# Nanobody swaps against nicotinamide-nucleotide amidase

The target is nicotinamide-nucleotide amidase from Micrococcaceae, possibly a single domain of it.

Target sequence: MSTGPSTAELVASLIERGLSLATAESLTGGAVATELVGVPGVSATFQGGVVAYQNSVKASVLGVSEELLERVGSVDGEVAVQMALGVCRITGANVGLATTGAAGPEAHDGKAVGTVFLAVALNGVAQYREYHFDGDREAIRAQARHSALSLLADVVNSSQQTFGKQPGTKQFDR

Starting nanobody, numbered sequentially along the chain: DVQLQESGGGLVQAGGSLRLSCAASGSGFIFPEMGWWRQAPGKEREFVARINFGGNTELADSVKGRFTISIDSAENTLALQMNRLKPEDTAVYYCFAYFDDEYWGQGTQVTVSS

Every structure and binding outcome here is a prediction from a modelled interface, not a measurement.

## CDR2 and the flanking loops

Q: What happens when the nanobody's glutamate 33 goes to aspartate in CDR1, and asparagine 56 to lysine in CDR2?

A: The modelled interaction gets weaker, so the starting sequence remains the working design. Asp33 still rests against the target's Phe163, and the longer Lys56 packs on that ring, which Asn56 only grazed. However, the binder's Asn52 loses its hydrogen bond to the Gln161 backbone, and its Phe53 trades Val125 for Leu122. Extra contact with Phe163 is apparently not enough.

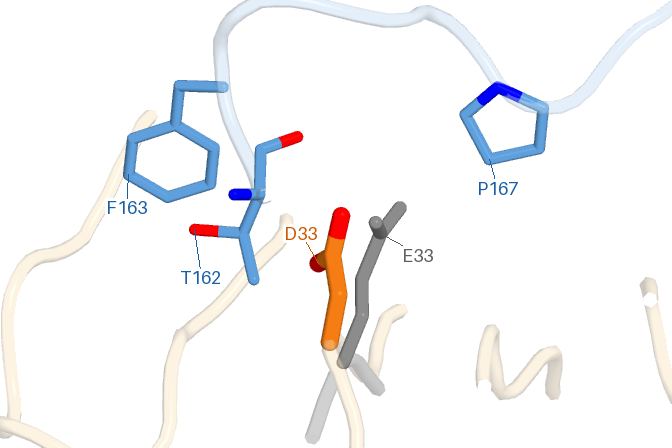
Glutamate 33 to aspartate near Thr162, Phe163 and Pro167, with the old side chain gray, the new one orange and target residues blue. These views use one predicted model apiece and draw its polar contacts as dashes; the text follows the consensus of the predictions, so the two can differ.

Q: How about phenylalanine 53 to leucine and glutamate 58 to asparagine in CDR2, with glutamate 102 to leucine in CDR3?

A: This is a far poorer predicted binder, with no reliable pose. In the working design, Phe53 lies against the target's Val120, Val125, Ala126, Gln127 and Val155, a largely hydrophobic patch that leucine may fill less well. Glu58 packs on the target's Phe163, and Glu102 touches Pro167 and hydrogen-bonds to the Gly168 backbone. Any of the three swaps could be responsible.

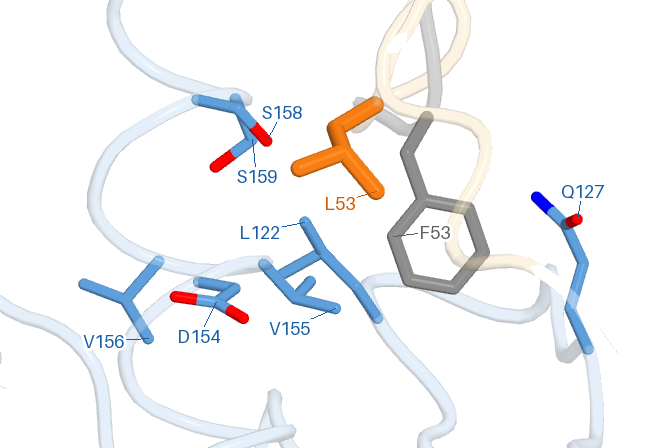
Phenylalanine 53 to leucine, overlaid on the working design's pose, near the target's Leu122, Gln127 and Val155.

Q: What follows from glutamate 58 to tyrosine, together with tyrosine 103 to leucine in CDR3?

A: The predicted effect is strongly negative, and the mutant finds no convincing placement. Tyrosine might seem a natural partner for the target's Phe163, but it is bulkier than Glu58 and lacks its charge. The binder's Tyr103 has no lasting target contact, so any cost there is probably indirect.

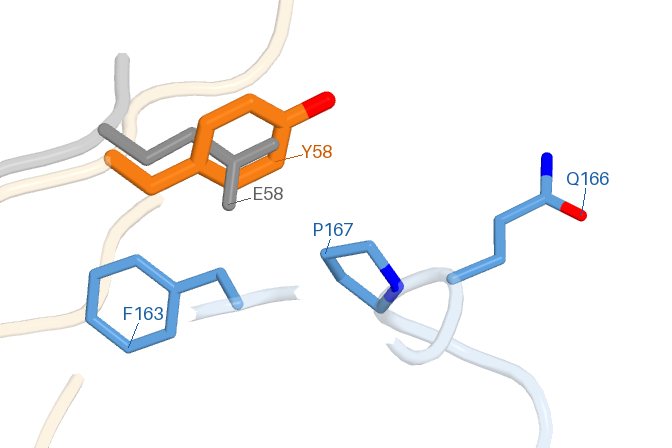
Glutamate 58 to tyrosine beside the target's Phe163, Gln166 and Pro167.

Q: Suppose serine 27 goes to leucine in CDR1, with arginine 50 to glutamine and asparagine 56 to glycine in CDR2?

A: The modelled interaction becomes much weaker, leaving the pose uncertain. Ser27 and Asn56 only brush the target, whereas Arg50 packs on its Phe163 and hydrogen-bonds to the Gly164 backbone. Arginine's long, flat-ended side chain suits both jobs, and glutamine may lack the reach.

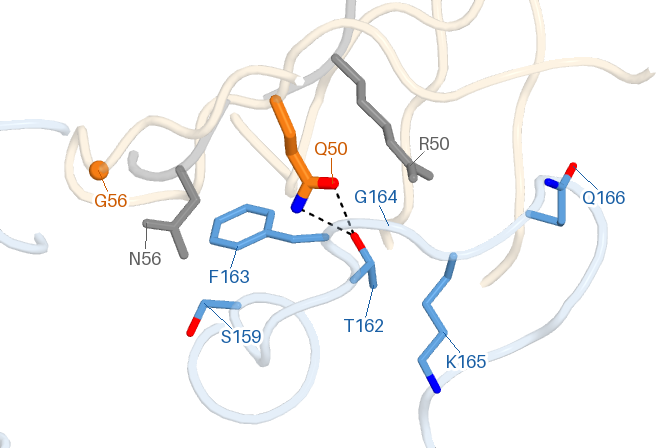
Arginine 50 to glutamine and asparagine 56 to glycine around the target's Phe163, Gly164 and Lys165.

## CDR1, CDR2 and the target's strands

Q: What comes of isoleucine 30 to valine in CDR1, asparagine 52 to isoleucine in CDR2 and phenylalanine 99 to serine in CDR3?

A: The predicted effect is positive, and all three swaps enter the working design. Val30 keeps Ile30's contacts with the target's Gln127, Tyr128 and Leu151, and adds Arg129 through both packing and a hydrogen bond from its own backbone. The smaller side chain may let CDR1 settle closer to the strand.

Ile52 gives up the hydrogen bond to the target's Gln161 but packs on Ser159 and Phe163, while Ser99 drops Phe99's contact with Asp154. Elsewhere in the binder, Arg50 bonds to the Lys165 backbone, the Gly54 backbone bonds to Asn123, Phe53 gains Leu122, and Glu33 slips off Phe163. No single swap can take the credit.

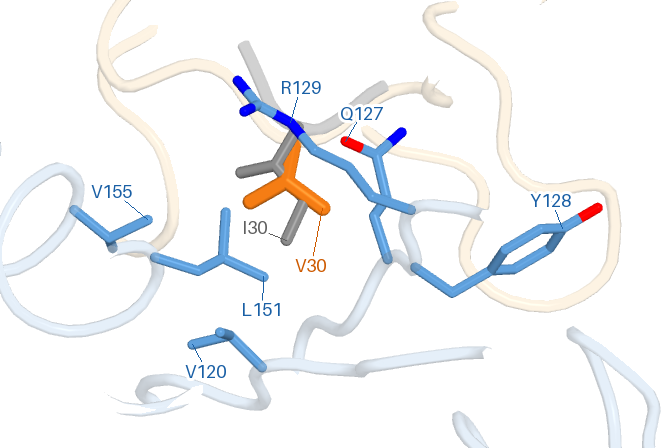
Isoleucine 30 to valine among the target's Val120, Gln127, Tyr128, Arg129 and Leu151.

Q: How does the nanobody respond to serine 27 to phenylalanine, arginine 50 to glutamine and isoleucine 52 to tyrosine?

A: It is a poorer predicted binder. The pose shifts, and Phe27 lacks Ser27's backbone hydrogen bond with the target's Glu130. Gln50 only skims Pro167, where Arg50 held Phe163 and the Lys165 backbone. Tyr52 leaves Ser159 and Phe163 for Thr162, and its backbone bonds to Asn123. The binder's Gly28 and Phe29 make new strand contacts, but these seem not to repay Val30's loss of Gln127, Tyr128 and the bond to Arg129.

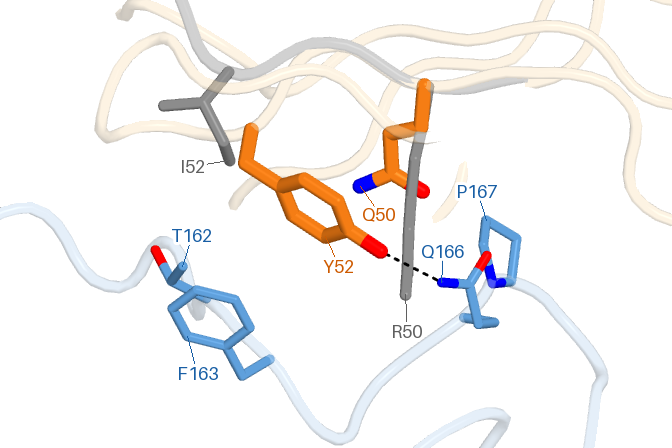
Isoleucine 52 to tyrosine and arginine 50 to glutamine near the target's Thr162, Phe163 and Pro167, with the earlier binder overlaid on the mutant's pose.

Q: What about glycine 28 to aspartate and phenylalanine 31 to isoleucine in CDR1, plus arginine 50 to proline?

A: The modelled interaction weakens sharply, and no trustworthy pose emerges. Gly28 and Phe31 sit only loosely by the target's Arg129, so there is little direct contact to lose. Proline cannot reproduce Arg50's hydrogen bond to the Lys165 backbone, and it may also distort the nanobody's own strand.

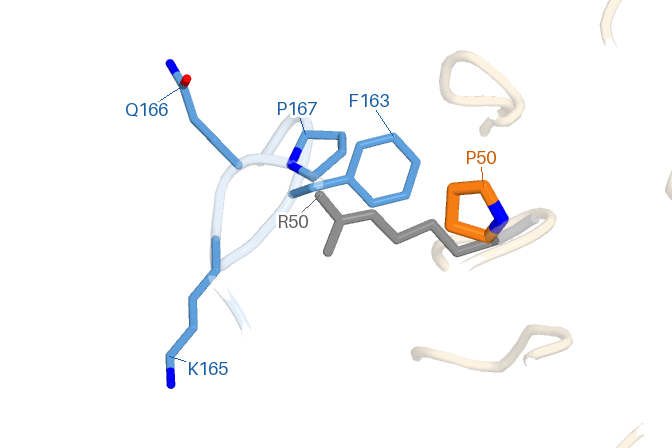
Arginine 50 to proline, overlaid on the working design's pose, near the target's Phe163 and Lys165.

Q: What is the result of phenylalanine 31 to arginine with isoleucine 52 to phenylalanine?

A: The predicted effect is large and negative, with no dependable pose. Arg31 would bring a positive charge near the target's Arg129, which Phe31 only brushes. Phe52 must fit a ring where Ile52 meets Ser159 and Phe163. Crowding would also account for the earlier Tyr52 mutant, but neither ring is tested alone.

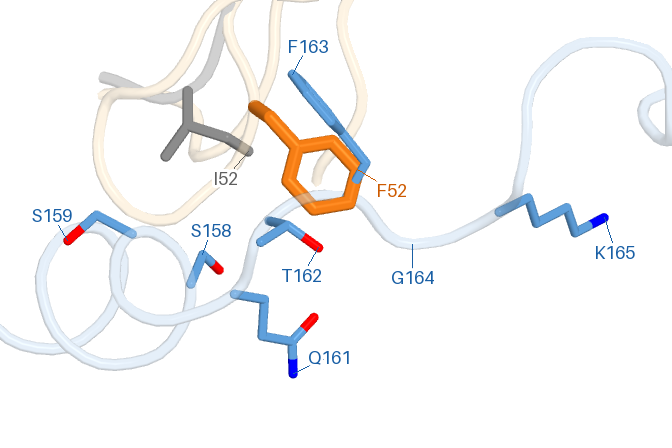
Isoleucine 52 to phenylalanine, overlaid on the working design's pose, by the target's Ser159, Thr162 and Phe163.

Q: And phenylalanine 29 to methionine with phenylalanine 31 to tyrosine, both in CDR1?

A: The modelled interaction gets stronger, and both swaps join the working design. Flexible Met29 packs on the target's Gln127 as Phe29 did, though the backbone hydrogen bond with Tyr128 goes. Tyr31, like Phe31, makes only glancing contact with Arg129. The binder's framework residue Trp37 gains Gln166, while its Pro32 loses Ser158. These small changes do not clearly explain the gain.

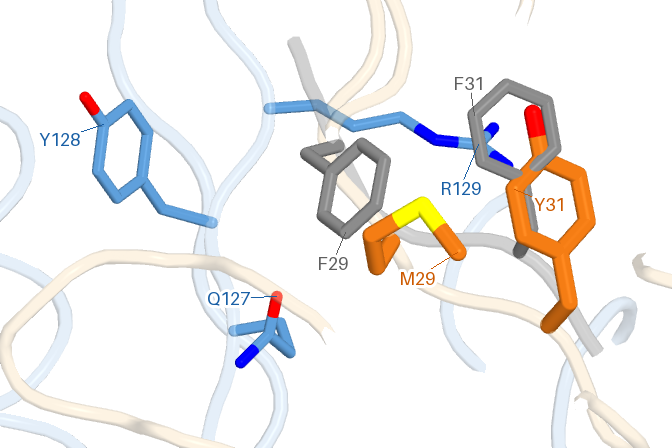
Phenylalanine 29 to methionine and phenylalanine 31 to tyrosine along the target's Gln127, Tyr128 and Arg129.

Q: Where do tyrosine 31 to glutamine, proline 32 to arginine and phenylalanine 53 to leucine lead?

A: They give a much poorer predicted binder that cannot be placed with confidence. Tyr31 has little contact to give up, but Pro32 rests on the target's helical Val155, a nonpolar spot ill suited to a long, charged arginine. Phe53 spans the target's Val120, Leu122, Ala126, Gln127 and Val155, and leucine may again cover too little.

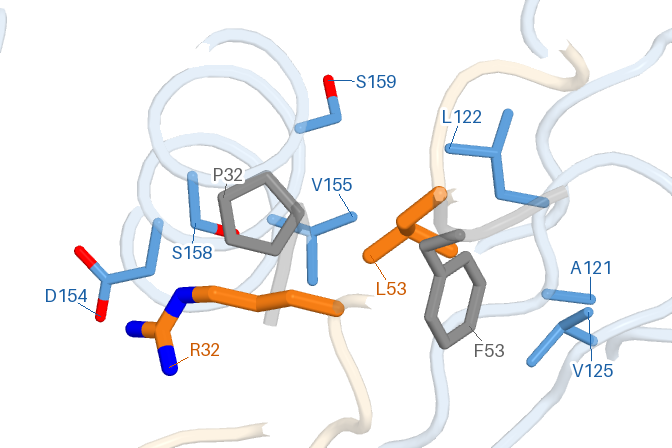
Phenylalanine 53 to leucine and proline 32 to arginine near the target's Leu122, Asp154 and Val155.

## Around the target's Phe163 loop

Q: How does glutamate 58 to tyrosine fare when paired with tyrosine 98 to histidine in CDR3?

A: The modelled interaction is far weaker, and the pose is unresolved. The swaps disturb Glu58's packing on the target's Phe163 and Tyr98's on Gln160, where histidine offers a smaller ring. Tyr58 has now accompanied a large predicted loss with different partners, which casts suspicion on it without isolating it.

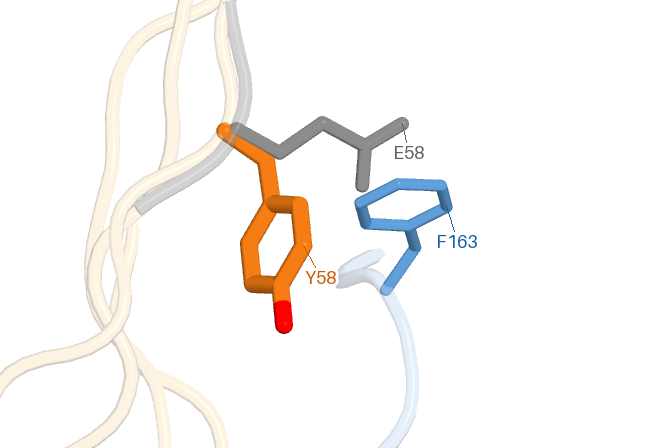
Glutamate 58 to tyrosine, overlaid on the working design's pose, next to the target's Phe163.

Q: What if glutamate 33 goes to arginine and arginine 50 to phenylalanine?

A: The predicted effect is negative. Arg33 hydrogen-bonds to the target's Gln161, whereas Glu33 only grazed Thr162 and Phe163. Phe50 keeps Arg50's contact with Phe163 and adds Pro167. The binder's Pro32 and Ile52 gain Ser158 and Ser159 respectively, while its Trp37 loses Gln166. The contacts look richer overall, so they do not account for the outcome.

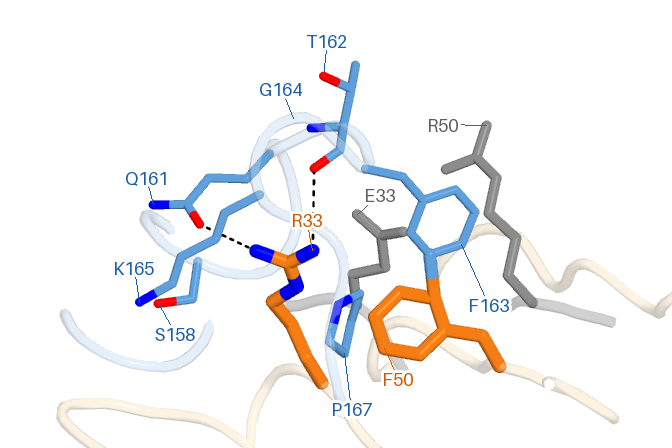
Glutamate 33 to arginine and arginine 50 to phenylalanine near the target's Gln161, Phe163 and Pro167.

Q: What do methionine 29 to phenylalanine, proline 32 to phenylalanine and serine 99 to phenylalanine do together?

A: The mutant is a far poorer predicted binder, without a credible pose. Met29 lies on the target's Gln127 and Ser99 barely reaches Gln160, and both positions held phenylalanine in the starting complex. That points toward Phe32, which may crowd the target's Val155 or loosen a loop that proline stiffens.

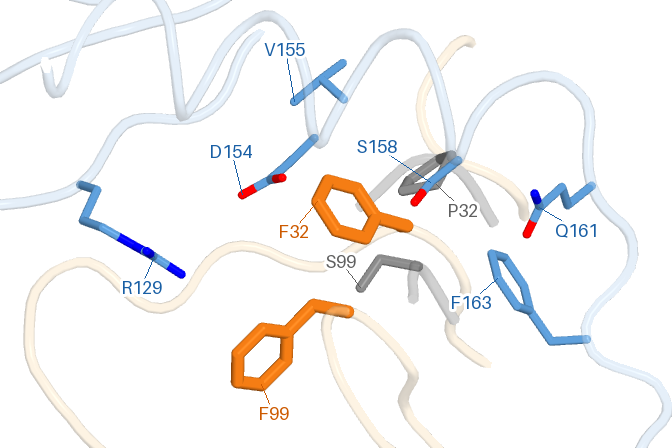
Proline 32 to phenylalanine and serine 99 to phenylalanine near the target's Asp154, Val155 and Phe163.

Q: What about arginine 50 to methionine, phenylalanine 53 to tyrosine and glutamate 102 to tryptophan?

A: A strongly negative effect is predicted, and no pose is secure. Met50 offers the target's Phe163 a long side chain without arginine's charge. Tyr53 would push a hydroxyl toward the nonpolar Val120, Leu122 and Val155, perhaps with no hydrogen-bond partner. Glu102 by now makes no stable target contact, so tryptophan's role is unclear.

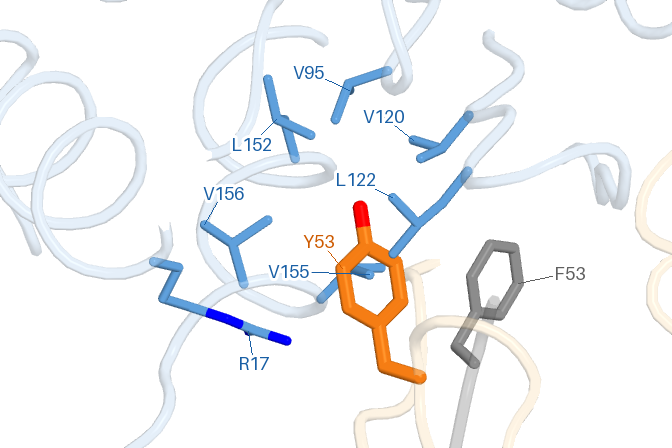
Phenylalanine 53 to tyrosine, overlaid on the working design's pose, among the target's Val120, Leu122 and Val155.

## Around the target's Tyr128 and Arg129

Q: How do glycine 28 to asparagine, serine 99 to valine and glutamate 102 to aspartate turn out?

A: The modelled interaction gets much weaker, with no settled pose. Gly28 just brushes the target's Tyr128 and Arg129, Ser99 grazes Gln160, and Glu102 has no steady partner. Lost contacts explain little, though CDR1 may need a backbone shape that glycine adopts most easily.

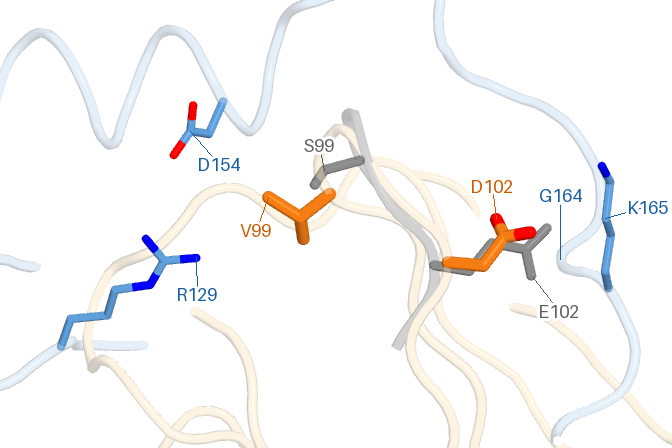
Glutamate 102 to aspartate and serine 99 to valine, overlaid on the working design's pose, with the target's Arg129, Asp154 and Lys165.

Q: What follows valine 30 to histidine with arginine 50 to asparagine?

A: The result is a much poorer predicted binder whose placement is unreliable. Val30 nestles among the target's Val120, Gln127, Tyr128, Arg129 and Leu151, where a larger, polar ring probably fits badly. Asn50 may also be too short to reach Phe163 as Arg50 does.

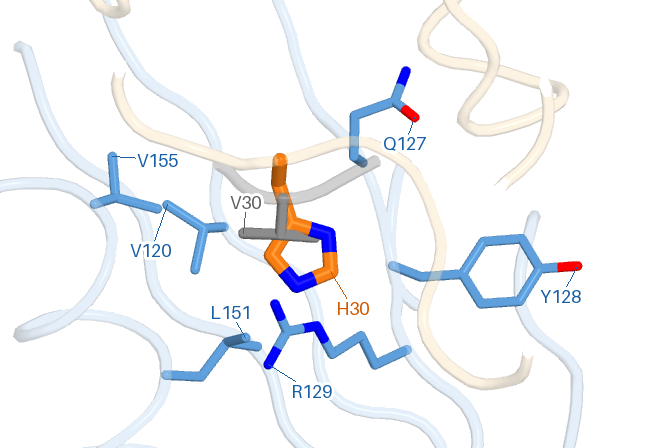
Valine 30 to histidine, overlaid on the working design's pose, among the target's Val120, Tyr128 and Leu151.

Q: What happens with serine 27 to alanine, glycine 28 to tyrosine and glutamate 58 to aspartate?

A: The predicted effect is heavily negative, and the complex has no well-defined pose. Ser27 packs on the target's Arg129, and alanine removes its hydroxyl. Tyr28 adds a large ring where glycine only skims Tyr128 and Arg129, while Asp58 shortens the side chain that meets Phe163. Their separate effects are unknown.

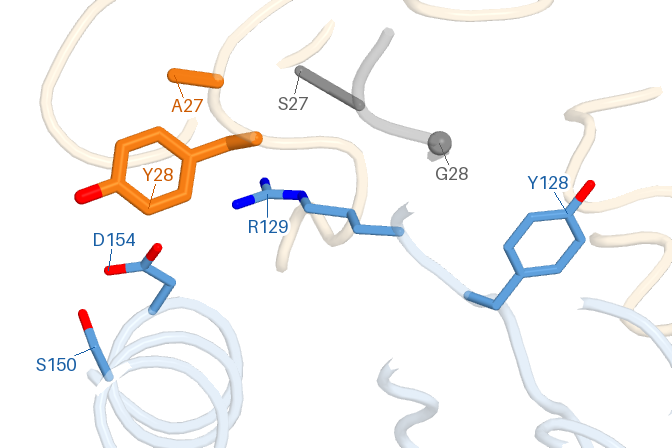
Glycine 28 to tyrosine and serine 27 to alanine, overlaid on the working design's pose, near the target's Tyr128 and Arg129.

## The whole interface

The best design carries Met29, Val30, Tyr31, Ile52 and Ser99. It is a far better predicted binder than the start, although confidence in its modelled interface is only moderate.

Final sequence: DVQLQESGGGLVQAGGSLRLSCAASGSGMVYPEMGWWRQAPGKEREFVARIIFGGNTELADSVKGRFTISIDSAENTLALQMNRLKPEDTAVYYCFAYSDDEYWGQGTQVTVSS

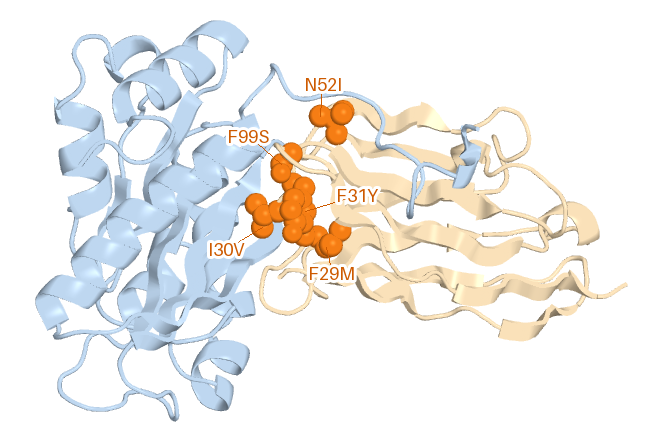
The final complex, with the target pale blue, the binder pale orange and side chains that differ from the start as orange spheres.

Q: What does this target want from a binder?

A: The predictions favor nonpolar side chains where the target's strands meet the helix carrying Leu151 and Val155. That means a compact, branched Val30, a Pro32 on Val155 and a Phe53 across Val120, Leu122 and Val155. Along the target's Ala126 to Arg129 stretch, they favor hydrogen bonds involving backbone atoms, supplied by Val30 and the framework's Asp72, Ser73, Asn76 and Thr77, with Met29 resting on Gln127.

On the target's loop, they favor the long, charged Arg50 and Glu58 against Phe163, with aromatic Tyr98 on Gln160, Trp37 on Gln166 and Trp104 on Pro167.

They disfavor mutants that replace the binder's Gly28, Pro32, Arg50, Phe53 or Glu58, or put rings at positions 30 or 52. Since every mutant combines swaps, these preferences remain inferences.